Biochemist: The target is an Rrf2 family transcriptional regulator, or possibly one domain of it, from unclassified Candidatus Rokubacteria.

Target sequence: MQLTREGDYAVRVMVELAGAPRAIVPGRVIQQRQAIPPAHLAKVVQALRRAGLVRTWRGAGGGVTLALAPAEITLRRVIAAVEGPLYLNRCLIGPGVCPRDRICPVYPVWRRVEALLFGELDGVTMADLAQGGCAIDQAPRPGPRLGSRGTEPVEPGRC

Starting minibinder: GPDPEESSFAGAVAYLIEYDARIDRAGPSEFRRLAEIFRERRRRYPGTWMALFVDVLLVRLWKRAQ

Co-folded model of the target and the binder:
Amino acid sequence: MQLTREGDYAVRVMVELAGAPRAIVPGRVIQQRQAIPPAHLAKVVQALRRAGLVRTWRGAGGGVTLALAPAEITLRRVIAAVEGPLYLNRCLIGPGVCPRDRICPVYPVWRRVEALLFGELDGVTMADLAQGGCAIDQAPRPGPRLGSRGTEPVEPGRC
Amino acid sequence: GPDPEESSFAGAVAYLIEYDARIDRAGPSEFRRLAEIFRERRRRYPGTWMALFVDVLLVRLWKRAQ
Repeated sequence: MQLTREGDYAVRVMVELAGAPRAIVPGRVIQQRQAIPPAHLAKVVQALRRAGLVRTWRGAGGGVTLALAPAEITLRRVIAAVEGPLYLNRCLIGPGVCPRDRICPVYPVWRRVEALLFGELDGVTMADLAQGGCAIDQAPRPGPRLGSRGTEPVEPGRC
Repeated sequence: GPDPEESSFAGAVAYLIEYDARIDRAGPSEFRRLAEIFRERRRRYPGTWMALFVDVLLVRLWKRAQ
């Protein structure tokens, strides 16, 4: 399984919104700050809205806002909203998908690795990513953005 | 250039598991070194699972540094 552009863009959208959790953020601001092409943004926002993670507002003054507090939105929820249910191996999709899962010596190893991964993804929230970027990395935000420092507050608490 | 196998989902999971354990064992004197290792890794693999999972590791490290 490979991260699609939509998955990467979804995380960027949610981190941007987590930096201003009570604001309606215009789509063009998200596009500019996160370097997301307009066509991809529309697809991603629709998927996030369908998953109950954002709300959208039409017209002048419109845009996108979080539907939940940033601390309630895990990284796993964001990725799953655009990528669908995550699994490390086909044999982990569900019970009985692999006819050998009850006797396969590798199946328990896959289940253990998946549990560790999902624990990590469930343990990181959009609040964490918005804060962590400021404390851990002084470089521009992840993704190909020029001049993000000039368009974002430099206050340490805002990251 | 970046190794496609390392930036794959499986490669990123392997990296996450390895360094999650190293963060658990690390003392405060190692946090800056680990952060630099992660930042370099993140820079090498932009827009990949590796970059995302390295961000998870950086968050985890930041929380430990609090």

Where is the site?

Structural biologist: It spans the target's N-terminus, a hydrophobic patch including L75, I79, L88, L117, L121 and V124, and the acidic E120 and D128. The binder meets it mainly with helices 1 and 3. All structures and effects on binding here are computed predictions, not measurements.

Biochemist: What does F to L at position 9, in helix 1, do?

Structural biologist: It is predicted to improve binding and becomes the baseline. Leucine keeps phenylalanine's contacts with target L88 and L117 and adds a backbone hydrogen bond to M1, while binder P4 and S7 gain hydrogen bonds to Q2. The smaller side chain may let the target's N-terminus settle closer.

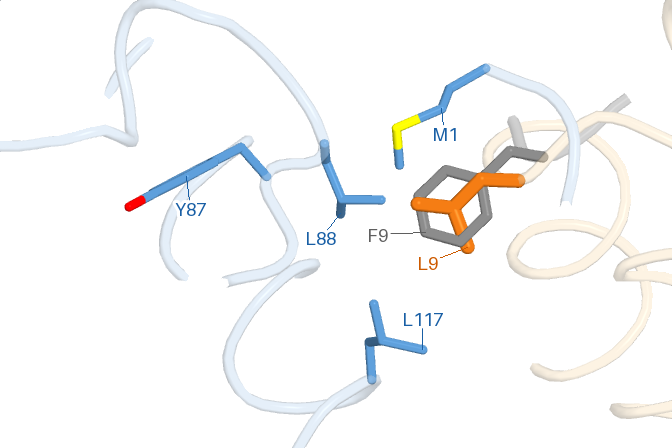
F to L at position 9 near target M1, Y87, L88 and L117, with the old side chain gray, the new orange and target residues blue. Each close-up shows one of several predicted models, with close polar atoms joined by dashes; the description keeps to bonds found in a majority of the models.

Biochemist: And L to F at position 16 with W to K at position 49?

Structural biologist: Predicted affinity falls sharply, and no reliable binding arrangement emerges. Binder L16 rests against target E120, while W49, in helix 3, covers M1, Q2, L3, I79 and L86. Lysine probably replaces that broad ring poorly, though either edit could be responsible.

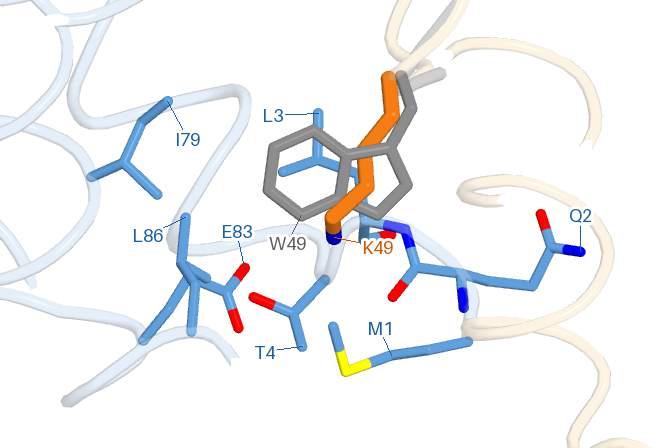
W to K at position 49, overlaid on the earlier pose, with target M1, Q2, L3, I79 and L86.

Biochemist: What about R to K at position 42 with W to R at position 62?

Structural biologist: This variant is superior by the score, so both edits enter the baseline. Position 42, in helix 2, makes no lasting contact either way. In helix 3, W62 lies against target A135; arginine retains that, reaches Q131 and hydrogen-bonds to the backbone of D128 and G132. Binder V59 also gains V124. Arginine's hydrogen-bond donors suggest an explanation, but that edit is not isolated.

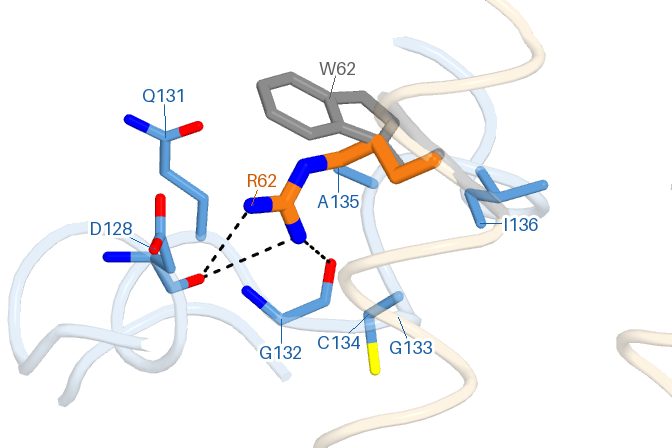
W to R at position 62, with target D128, Q131, G132 and A135.

Biochemist: R to K at position 60, in helix 3?

Structural biologist: Predicted affinity is essentially unchanged, and the baseline keeps arginine. Both residues form a salt bridge with target E120, so either positive group seems adequate.

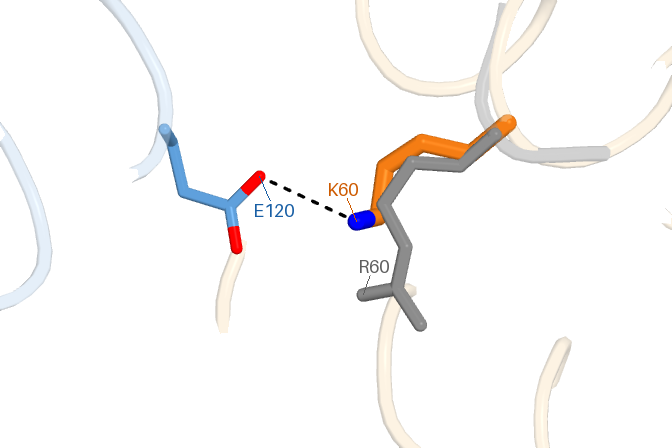
R to K at position 60, with target E120.

Biochemist: How does A to E at position 10 fare?

Structural biologist: It is level by the score and is not adopted. Alanine has no consistent partner, whereas glutamate hydrogen-bonds to the backbone of target M1. That bond may barely repay the water it displaces.

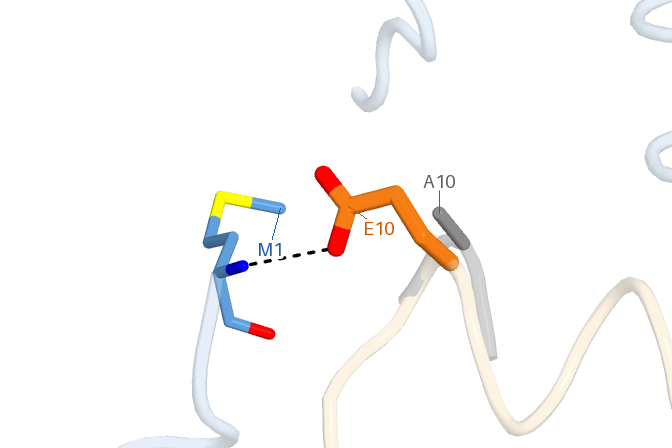
A to E at position 10, with target M1.

Biochemist: S to Y at position 8, in the loop before helix 1?

Structural biologist: This is expected to be a much weaker binder. Serine only grazes target M1 and Q2. Tyrosine packs against M1, and binder E5 gains a backbone bond there, but P4, S7 and L9 lose their hydrogen bonds to the target's N-terminus. The ring apparently disrupts that arrangement.

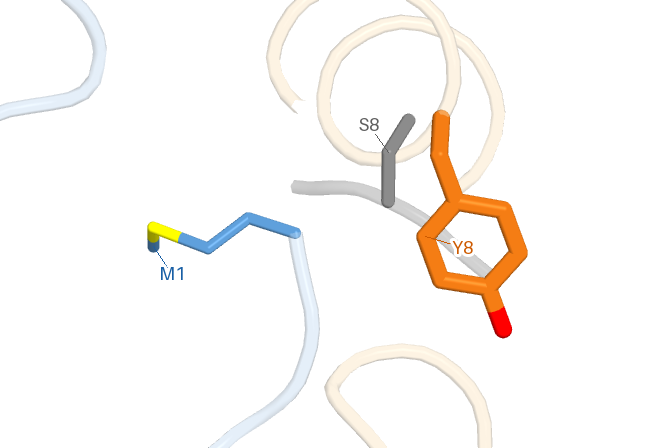
S to Y at position 8, with the old binder overlaid on the new pose beside target M1.

Biochemist: D to H at position 55, in helix 3?

Structural biologist: It is predicted to impair binding severely. Aspartate hardly reaches target L129, while histidine presses against it. Meanwhile, binder R39, W49 and V59 lose contact with D137, L86 and V124, respectively. The larger side chain may unsettle the surrounding fit.

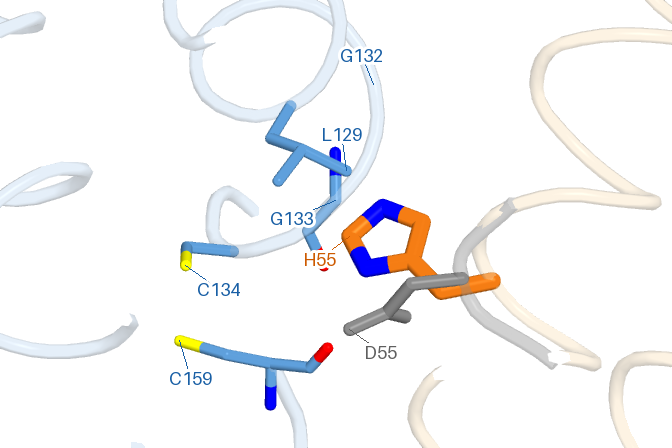
D to H at position 55, with target L129, G132, G133 and C134.

Biochemist: And D to Q at position 55 with R to K at position 62?

Structural biologist: The pair is inferior by the score, so the baseline stands. Glutamine reaches target I136, but lysine merely brushes G132, losing arginine's backbone hydrogen bonds and its packing against Q131 and A135. Either that loss or replacing D55 could account for the decline.

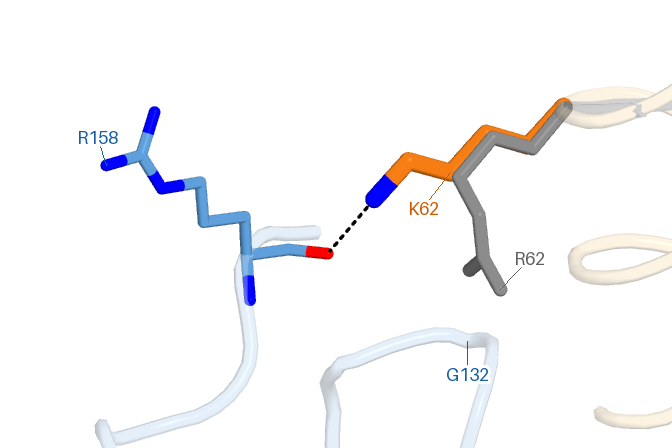
R to K at position 62, with the old binder overlaid on the new pose beside target G132 and R158.

Biochemist: What happens with L to D at position 16 and R to L at position 60?

Structural biologist: Predicted affinity drops steeply, leaving the binder's placement uncertain. In the baseline, both residues contact target E120. Aspartate would bring a like charge near it, and leucine cannot supply the salt bridge. Both are plausible causes.

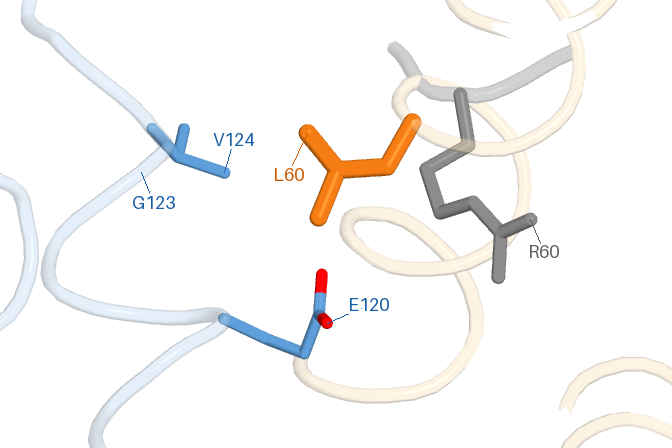
R to L at position 60, with target E120, G123 and V124.

Biochemist: S to Q at position 8?

Structural biologist: It is far inferior by the score. Glutamine finds no stable partner where serine skims target M1 and Q2. The binder shifts, losing the same three hydrogen bonds as with tyrosine. This loop position seems to need a small residue.

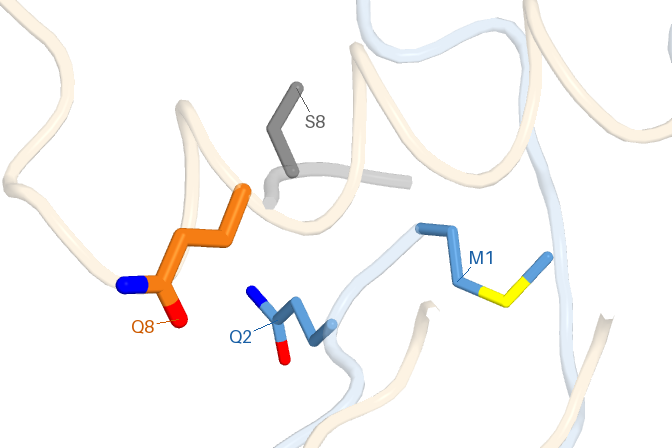
S to Q at position 8, with target M1 and Q2.

Biochemist: D to R at position 20, in helix 1?

Structural biologist: Predicted affinity rises, and this becomes the baseline. Aspartate places a negative charge near target E120; arginine lies against it and forms a salt bridge, plausibly turning repulsion into attraction. Binder L52 also trades L3 for L75 and I79, but does so in the K60 variant too, without benefit.

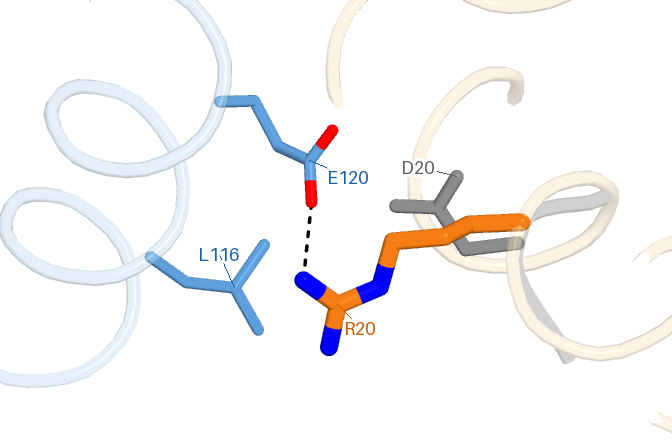
D to R at position 20, with target L116 and E120.

Biochemist: K to R at position 42 with K to R at position 63?

Structural biologist: The variant is comparable by the score, so both lysines stay. R42 just grazes target D137. In helix 3, R63 preserves lysine's salt bridge with D128 and adds a hydrogen bond to G123's backbone. The shared charge may be what matters.

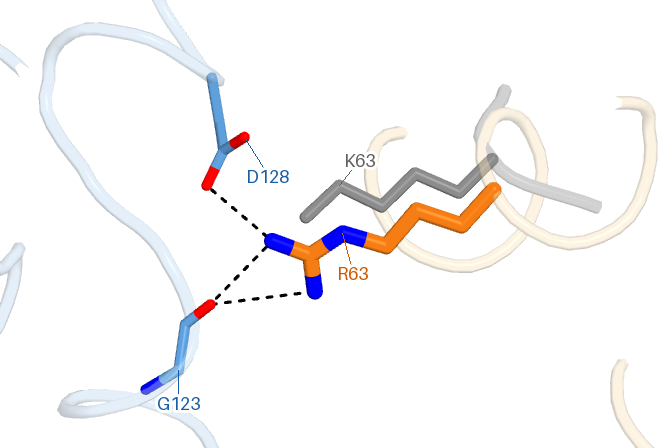
K to R at position 63, with target G123 and D128.

Biochemist: What of K to P at position 42 with V to S at position 56?

Structural biologist: Together they are predicted to impair binding greatly. In helix 3, valine's hydrophobic contact with target V124 gives way to serine's hydrogen bond with E120. The binder moves, P4 and S7 release Q2, and V13 leaves L117. Proline has no regular target contact but could distort helix 2, so the cause is ambiguous.

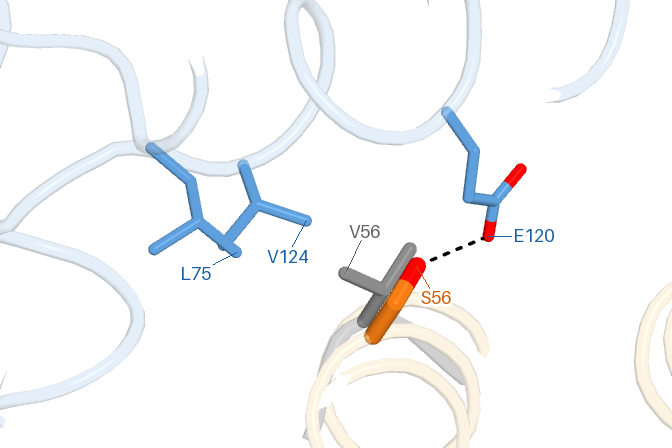
V to S at position 56, with target L75, E120 and V124.

Biochemist: I to A at position 17 with R to L at position 20?

Structural biologist: Predicted affinity holds about steady, and neither edit is kept. Alanine gives up isoleucine's marginal contact with target V113 and L116. Leucine still packs against E120, without a salt bridge. This suggests that removing aspartate's charge at position 20 matters more than the bridge, although the paired edit clouds the comparison.

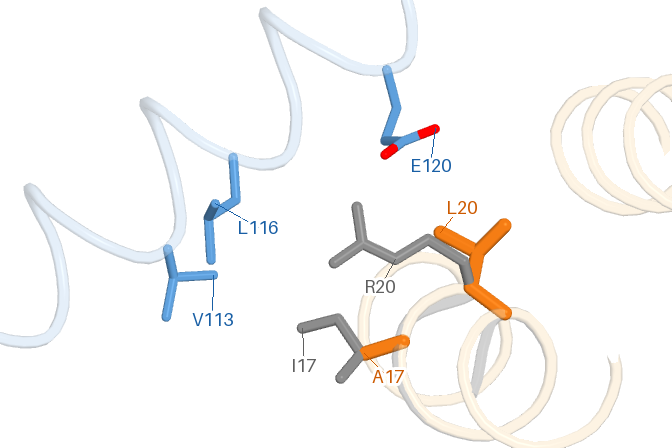
R to L at position 20 and I to A at position 17, with target V113, L116 and E120.

Biochemist: And I to L at position 17?

Structural biologist: It is expected to bind about as well, so isoleucine remains. Leucine makes fuller contact with target L116, and binder V13 gains L88, yet this extra packing brings no evident benefit.

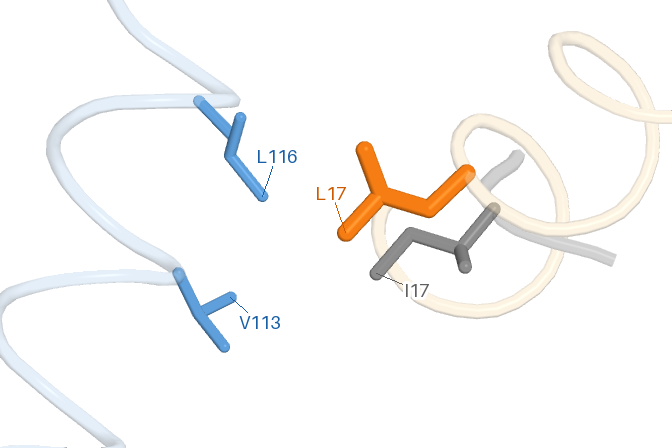
I to L at position 17, with target V113 and L116.

Biochemist: P to R at position 4, in the N-terminal loop?

Structural biologist: Predicted affinity scarcely moves, and proline stays. Both residues hydrogen-bond to target Q2 through the backbone, which probably explains the tolerance.

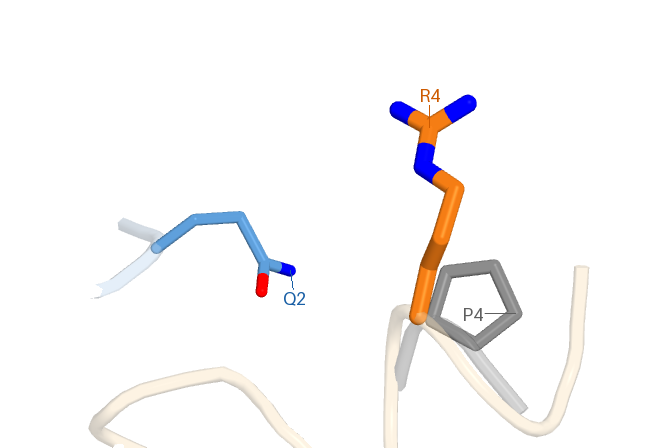
P to R at position 4, with target Q2.

Biochemist: Which design is best overall?

Structural biologist: The baseline carrying L9, R20, K42 and R62. It has a confidently modelled interface and is expected to be a much stronger binder than the start.

Final sequence: GPDPEESSLAGAVAYLIEYRARIDRAGPSEFRRLAEIFRERKRRYPGTWMALFVDVLLVRLRKRAQ

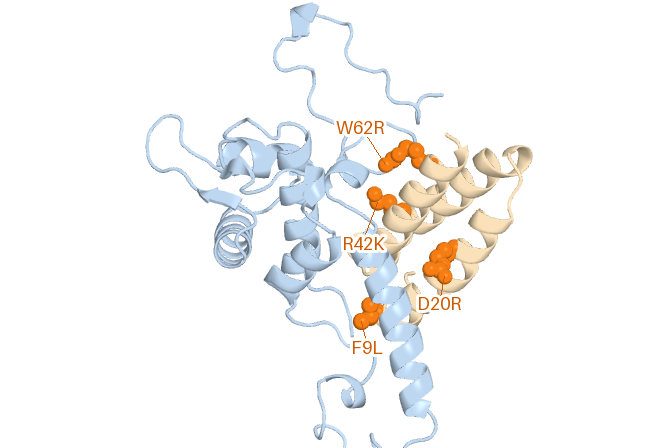
The final complex, with the target pale blue, the binder pale orange and side chains differing from the start as orange spheres.

Biochemist: So what does this target want from a binder?

Structural biologist: The predictions favor a hydrophobic core with positive charges alongside it. Binder L9, V13, W49, L52, F53, V56 and V59 supply the core, though of these only position 9 is edited alone. A small residue at position 8 and leucine at 9 appear to support hydrogen bonding to target M1 and Q2.

Near target E120, the predictions favor arginine or lysine at binder position 60, and arginine or perhaps leucine over aspartate at 20. Near D128, they favor a positive residue at 63 and probably arginine at 62. Positions 4, 10 and 17 tolerate the edits tried.

Avoid larger residues at position 8 and histidine at 55. Paired edits also argue, less directly, for keeping L16, W49 and V56, and against proline in helix 2. An added contact is a poor trade when it disturbs the existing ones.